# Designing a nanobody against MazF

The chosen site on MazF, an mRNA interferase from Pseudonocardiaceae, poses a problem of mixed chemistry. Its strands and loops set hydrophobic side chains among polar and charged ones, so a binder must cover greasy surface without burying polar groups that have no partner. Every structure and binding effect described here is computed, and however plausible, none has been measured.

Target sequence: MSPLRGEIWDTNRPHLTQVLVVSGGMYNALPDVPQVLVVPVVQDDFPGGWSVAVGEGSFAVVDRISPFRKAWLTKQKRRVDTGALTDVNNALFKILATE

Starting nanobody: QVQLVESGGGLVQPGGSLRLSCVDSRSGLYLRTPNWYRQAPGKERELVAALLSNKKTNYADSVKGRFTISRDNAKNTVYLQMRDLKPEDTAVYYCNLIDIMFDRRTPWGQGTQVTVSS

The predicted pose of the binder on its target:
Amino acid sequence: MSPLRGEIWDTNRPHLTQVLVVSGGMYNALPDVPQVLVVPVVQDDFPGGWSVAVGEGSFAVVDRISPFRKAWLTKQKRRVDTGALTDVNNALFKILATE
Amino acid sequence: QVQLVESGGGLVQPGGSLRLSCVDSRSGLYLRTPNWYRQAPGKERELVAALLSNKKTNYADSVKGRFTISRDNAKNTVYLQMRDLKPEDTAVYYCNLIDIMFDRRTPWGQGTQVTVSS
């Protein structure tokens, strides 16, 4: 089962325990592509920066968007709600805006 | 310059308490995993405590129940609260940060000496 955009996954990385998948389903499903695009999810009271609340006391750190190997995703934990995903998308658009 | 400054060490009697601090002058502490290490004379540096991005903590078996790692992101400060100190806790203590995305650690600082003796 391929990861879907809006899903929070546990990881096997020693220092990054959760990520939010932000790449779309067509990209995520490509069989010869070993990665998805993610942002880190942290559980911090006041992370600051380009962080977006994604529920359960967690924040997506949107300006740390990165390729992330599919093999590093261990367990799908939840989907973020529509409002949180909109906030993440808006932060991404602001980061990627031309000029 | 990225160099962490450890402080709060000193001489204490067995059973005493100390709180170590480590200040990072850069913003973005929440993007890093804080760790405390220690090095006793003639021994290798060992991990004492780690605070993960999901707030889970890892402690060396020898300090579980006695030491607590924490952080204050607004002050860019990492803490190690040490209680019920024992002579075997005597060491230089170092804090270190590991970037959560890239597994890169900050350079080692000078550390802070903790001496536990009667």
């Amino acid at each position: 089962m391929s990861p879907l955009r809006g899903e929070i996954w546990d990881t096997n990385r020693p220092h990054l325990t959760q990520v939010l998948v932000v790449s779309g389903g067509m990209y995520n499903a490509l069989p010869d592509v070993p990665q998805v695009l993610v942002v880190p999810v942290v559980q911090d009271d006041f992370p600051g920066g380009w962080s977006v609340a994604v529920g359960e006391g967690s924040f997506a750190v949107v300006d740390r968007i990165s390729p992330f190997r599919k093999a590093w995703l261990t367990k799908q934990k939840r989907r973020v709600d529509t409002g949180a995903l909109t906030d993440v998308n808006n932060a991404l658009f602001k980061i990627l805006a031309t000029e | 310059q990225v160099q962490l400054v450890e402080s709060g060490g000193g001489l204490v009697q067995p059973g005493g308490s100390l709180r170590l601090s480590c200040v990072d002058s850069r913003s973005g502490l929440y993007l890093r995993t804080p760790n405390w290490y220690r090095q006793a004379p003639g021994k290798e540096r060992e991990l004492v405590a780690a605070l993960l991005s999901n707030k889970k903590t890892n402690y060396a078996d020898s300090v579980k129940g006695r030491f607590t790692i924490s952080r204050d992101n607004a002050k860019n400060t990492v803490y190690l609260q040490m209680r019920d100190l024992k002579p075997e806790d005597t060491a230089v203590y170092y804090c270190n940060l590991i970037d959560i995305m890239f597994d890169r650690r900050t350079p080692w600082g000078q550390g802070t000496q903790v001496t536990v003796s009667s």

Numbering runs sequentially along each chain rather than following an antibody scheme. Replacements are always in the binder, whose three binding loops are CDR1, CDR2 and CDR3. The starting design has no reliable modelled placement on the target.

Step 1. The Y30R+I100L+D103S variant is predicted to associate with the target less readily than the starting design. It puts a positive charge in CDR1, while reshaping a hydrophobic side chain and removing an acid in CDR3. Neither design docks convincingly, so no contacts explain the difference.

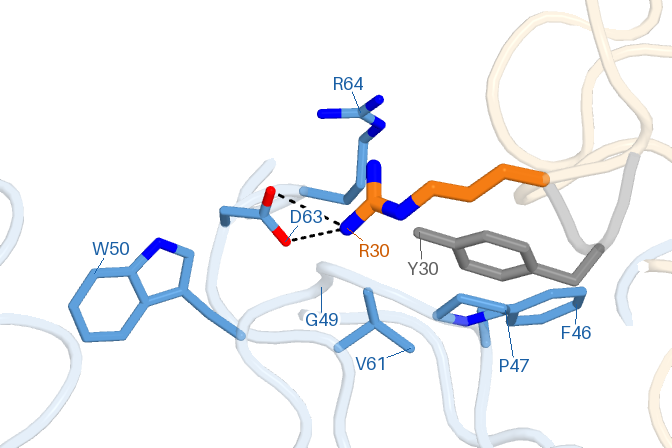
Y30R near target F46, V61, D63 and R64, with the old side chain gray, the new one orange and target residues blue. In every panel, a dashed line is a polar contact in that particular model; a bond that most other predictions lack is treated as absent in the text.

Step 2. For D99E+F102S+D103R, the predicted outcome is a loss of affinity. Within CDR3, one acid lengthens, a ring disappears and another acid becomes a base. The placement remains uncertain, leaving the cause unknown.

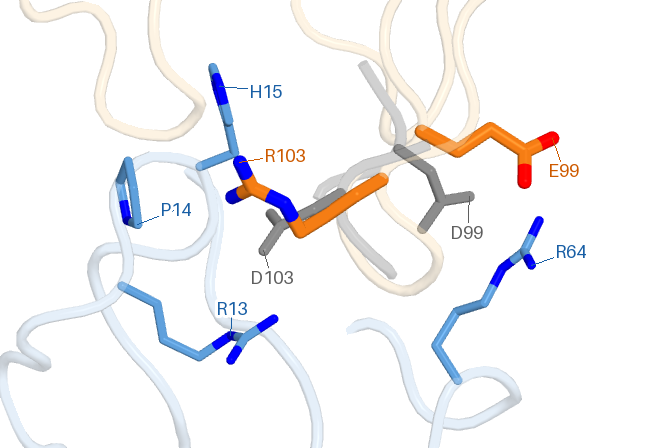
D103R and D99E with target R13, P14, H15 and R64.

Step 3. Y30A+N54S may, by prediction, make the binder less potent at binding the target. Both replacements shrink a side chain, one in CDR1 and one in CDR2. Again there is no dependable complex to interpret, and the starting design stays.

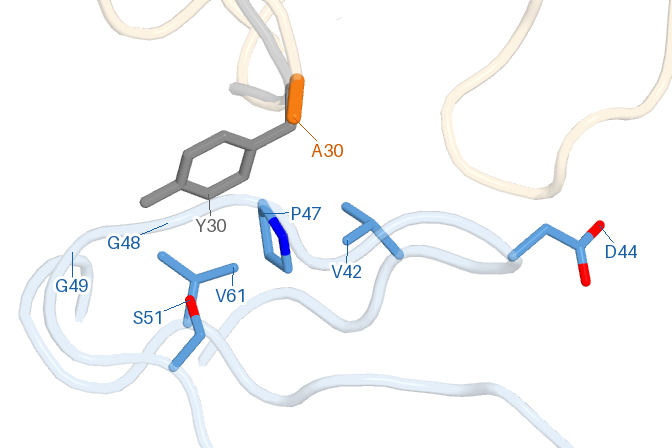
Y30A with target V42, D44, S51 and V61.

Step 4. Following L52G+K55G+M101Q, the binder is expected to bind more tightly, and it becomes the best design so far. A credible pose now appears. In CDR3, Q101 rests against target P40 and R64 and hydrogen-bonds to S66 and to both the side chain and backbone of R64, using an amide that methionine lacks. In CDR2, G52 only grazes target H15 and T17, and G55 grazes target Q43. The glycines may relieve crowding or let the loop bend, but the three contributions cannot be separated.

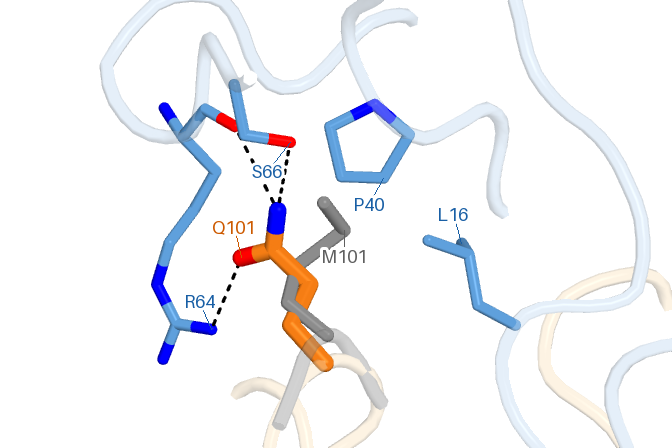
M101Q with target L16, P40, R64 and S66.

Step 5. The N54D+F102Y+D103E variant is predicted to associate more readily than the best design so far, and is carried forward. D103 had no lasting contact, whereas E103, one methylene longer, forms a salt bridge with target R13 and lies against P14 and H15. The added reach plausibly helps. D54 gives up the asparagine's hydrogen bonds to target T17, and Y102 skims target R64 as phenylalanine did. Elsewhere, binder Y30 gains a hydrogen bond to target D63, while binder T33 loses one to target H15.

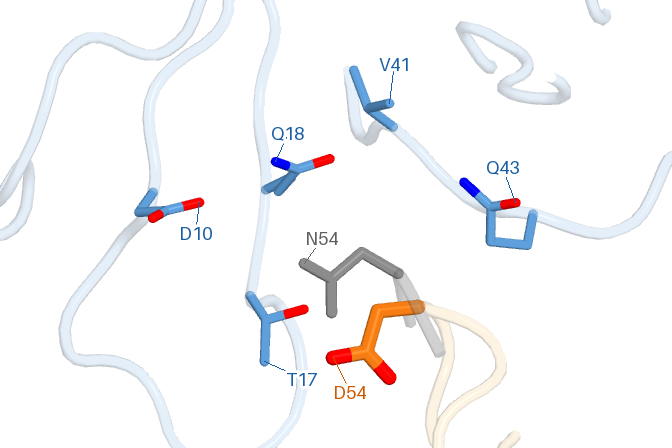
N54D with target T17, Q18 and Q43.

Step 6. For Y30N+I98Y, the predicted outcome is a large loss of affinity, and the pose becomes unreliable. Y30 had covered target G49, V61 and R64 and bonded to D63, while I98 lay against target H15. Asparagine may offer too little surface, or tyrosine may crowd the histidine.

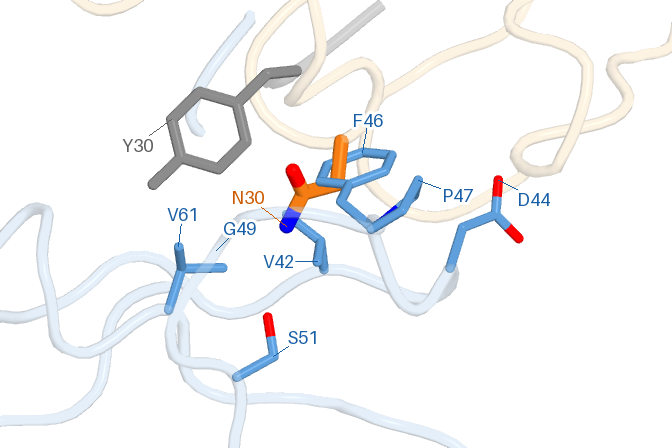
Y30N with target V42, F46, S51 and V61.

Step 7. Y30H+P34A may render the binder more potent in the model, and both CDR1 replacements are kept. H30 leaves the tyrosine's partners and settles against target F46, a reasonable match between two rings. A34 has no steady contact, just as proline had none, but it could free the neighboring backbone. Binder T33 regains its hydrogen bond to target H15, and binder D54 forms one to target T17. Some contacts are lost, including a backbone hydrogen bond between binder I100 and target L16, so the gain may reflect a general reseating.

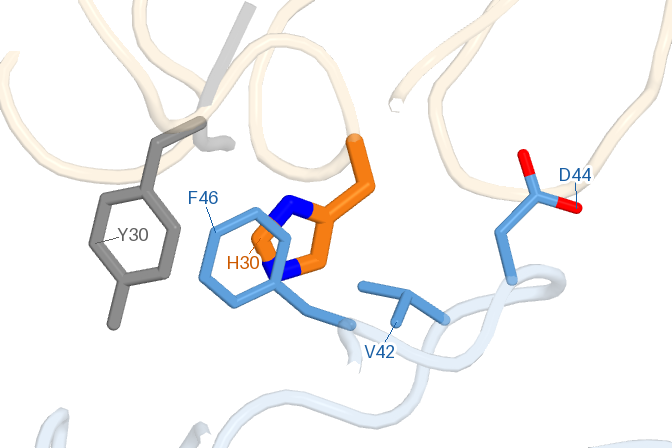
Y30H with target V42, D44 and F46.

Step 8. Following S27Y+D54E+E103D, the binder is expected to bind far less tightly. Y27 loses the serine's light touch on target F46. E54 keeps the hydrogen bond to target T17 and adds a backbone one to Q43. D103 loses both the salt bridge to target R13 and the contact with P14. Together with step 5, this suggests that position 103 needs reach as well as charge, although neither step isolates it.

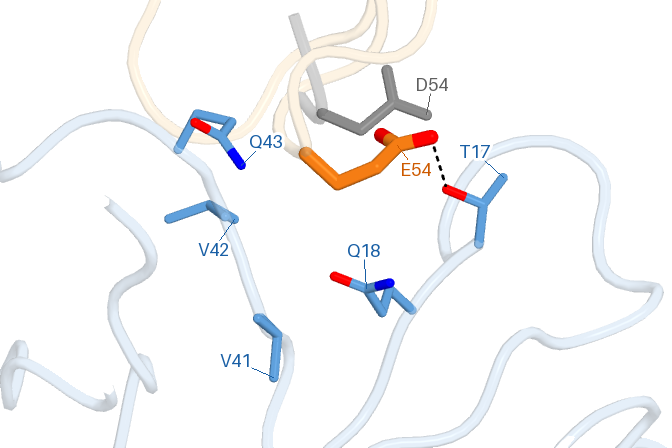
D54E with target T17, V42 and Q43.

Step 9. The H30T+S53T+I100V variant is predicted to associate far less readily, with no trustworthy pose. Modest changes can matter when each falls on a contact: H30 lay on target F46, S53 fitted against target V42 and paired its backbone with Q43, and I100 covered target H15 and L16. Losing the ring, adding a branch at 53 or trimming the isoleucine could each spoil the fit.

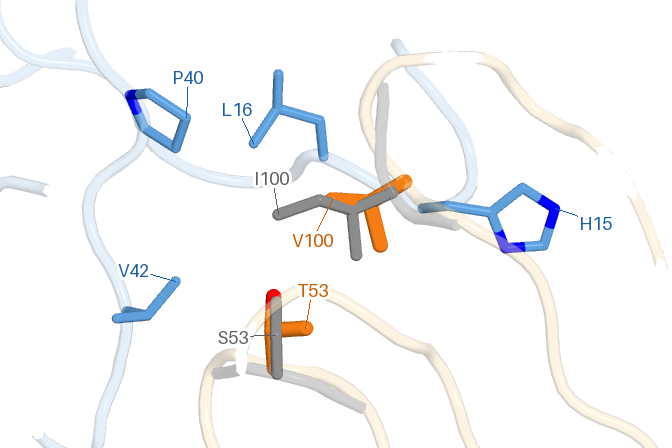
S53T and I100V with target H15, L16, P40 and V42.

Step 10. For Q101M+R105E, the predicted outcome is essentially no change in affinity, and neither replacement is kept. M101 trades the glutamine's hydrogen bonds to target R64 and S66 for hydrophobic contact with target L16 and P40. Binder D99 also loses its salt bridge to target R64, while position 105 stays clear of the target. Packing may compensate for the lost polar bonds, or the charge reversal may mask a cost. Either way, glutamine looks dispensable here, which cautions against crediting it alone for step 4.

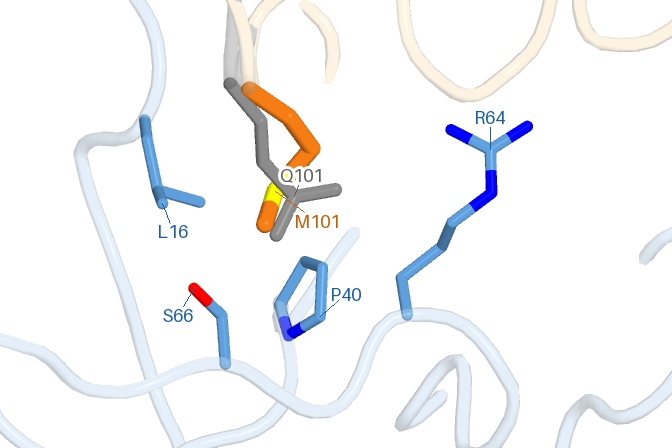
Q101M with target L16, P40, R64 and S66.

Step 11. L31S+D54T may, by prediction, make the binder far less potent, and it no longer docks convincingly. L31 had nestled against target V61 and R64, and D54 had hydrogen-bonded to target T17. Serine cannot supply leucine's hydrophobic surface, and threonine may not reproduce the aspartate's geometry.

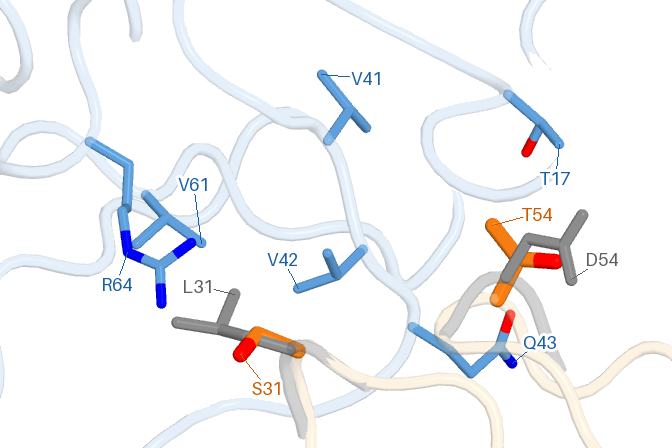
L31S and D54T with target T17, V42, V61 and R64.

Step 12. Following R104E+T106S, the binder is expected to bind more tightly, and this becomes the best design so far. Neither CDR3 position holds a contact before or after. Binder I100 recovers its backbone hydrogen bond with target L16, but that bond also appeared in step 8, so the contacts explain little. A shift in loop shape or a more negative loop facing the target's arginines is possible.

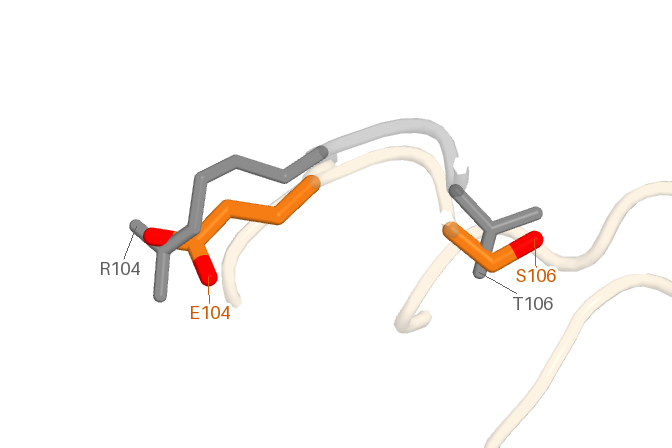
R104E and T106S, with no target residue close enough to be drawn.

Step 13. The L31F+D99S variant is predicted to associate far less readily, and its placement is uncertain. Phenylalanine may be too bulky for the leucine's spot on target V61 and R64, and serine cannot keep D99's salt bridge to that arginine. Since step 10 lost the bridge without an overall cost, suspicion falls somewhat on the ring, though D99 could also shape its loop.

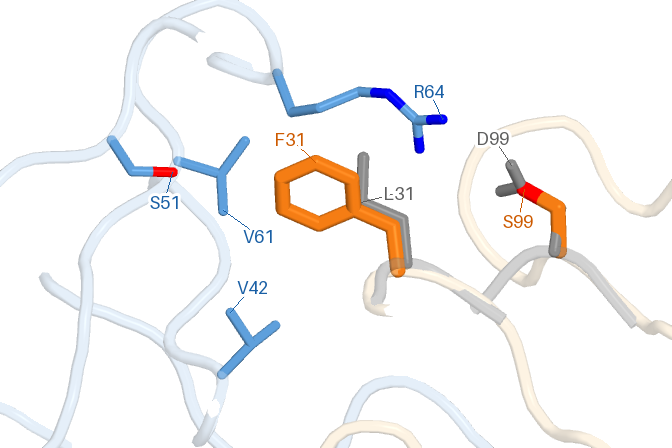
L31F and D99S with target V42, S51, V61 and R64.

Step 14. For S53M+G55S+I98T, the predicted outcome is a large loss of affinity, with no credible pose. Methionine adds bulk where S53 sat close to target V42 and Q43, and serine restricts the backbone at G55, beside target Q43. T98 offers less hydrophobic surface to target H15 than isoleucine. Any of these could be responsible.

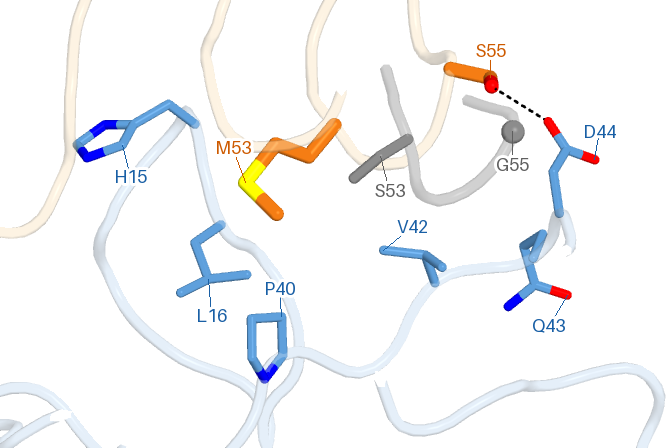
S53M and G55S with target H15, V42, Q43 and D44.

Step 15. T33P+D99P may render the binder far less potent in the model, which again finds no dependable placement. T33 had packed and hydrogen-bonded with target H15, and D99 had paired with target R64. Proline supplies neither hydroxyl nor charge, and may distort both CDR1 and CDR3.

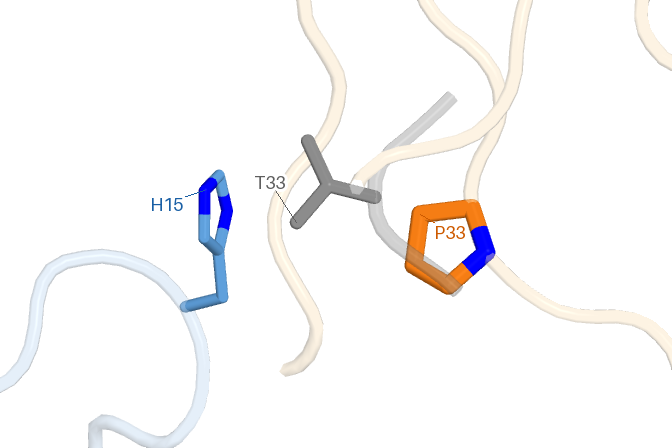
T33P with target H15.

Step 16. Following G28Y+I100V, the binder is expected to bind less tightly, so the pair is dropped. Y28 finds no steady partner, whereas glycine brushed target F46. V100 still covers target H15 and L16 but loses the backbone hydrogen bond to L16. Valine can evidently hold this spot, so it probably does not explain step 9 alone. The present loss could arise in either loop.

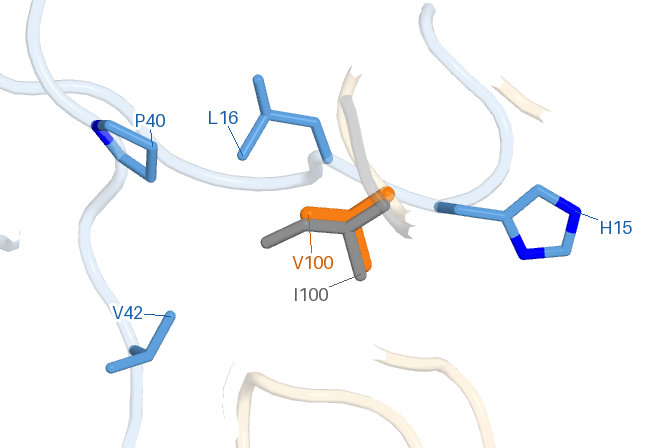
I100V with target H15, L16, P40 and V42.

The best design overall comes from step 12 and carries Y30H+P34A+L52G+N54D+K55G+M101Q+F102Y+D103E+R104E+T106S. Its predicted binding is far better than that of the start, although the modelled interface is only moderately confident.

Final nanobody: QVQLVESGGGLVQPGGSLRLSCVDSRSGLHLRTANWYRQAPGKERELVAALGSDGKTNYADSVKGRFTISRDNAKNTVYLQMRDLKPEDTAVYYCNLIDIQYEERSPWGQGTQVTVSS

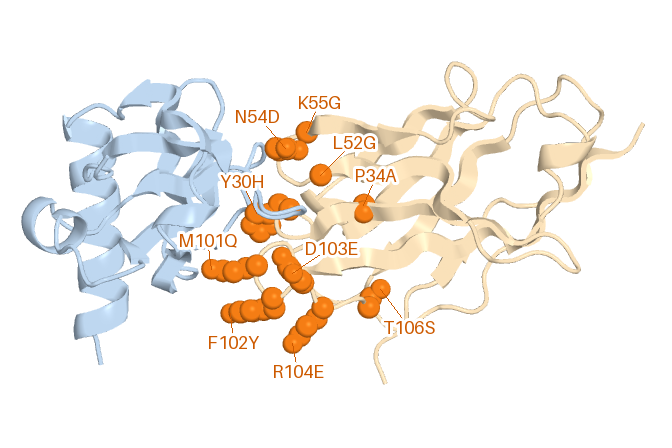
The whole final complex, with the target pale blue, the binder pale orange and the side chains that differ from the start shown as orange spheres.

The predictions favor a binder that surrounds target H15 and L16 with aliphatic side chains, I98 and I100, and offers H15 a hydroxyl from T33. They favor acids opposite the target's arginines: the longer E103 for R13, and D99 for R64. Target R64 also meets binder Y102 and Q101, though methionine appears workable at 101. In CDR1, the preferred arrangement puts H30 and the small S27 on target F46, and a leucine at 31 on target V61 and R64. In CDR2, it has glycines at 52 and 55, a compact S53 against target V42 and Q43, and D54 bonding to target T17. Framework residues R71 and N73 engage target D44, but were never varied.

The predictions disfavor combinations that shorten E103, change the size of L31 or I98, enlarge S53, put tyrosine at 27 or 28, or put proline at 33 and 99. Because every step changes several residues, each of these preferences remains an inference about its position.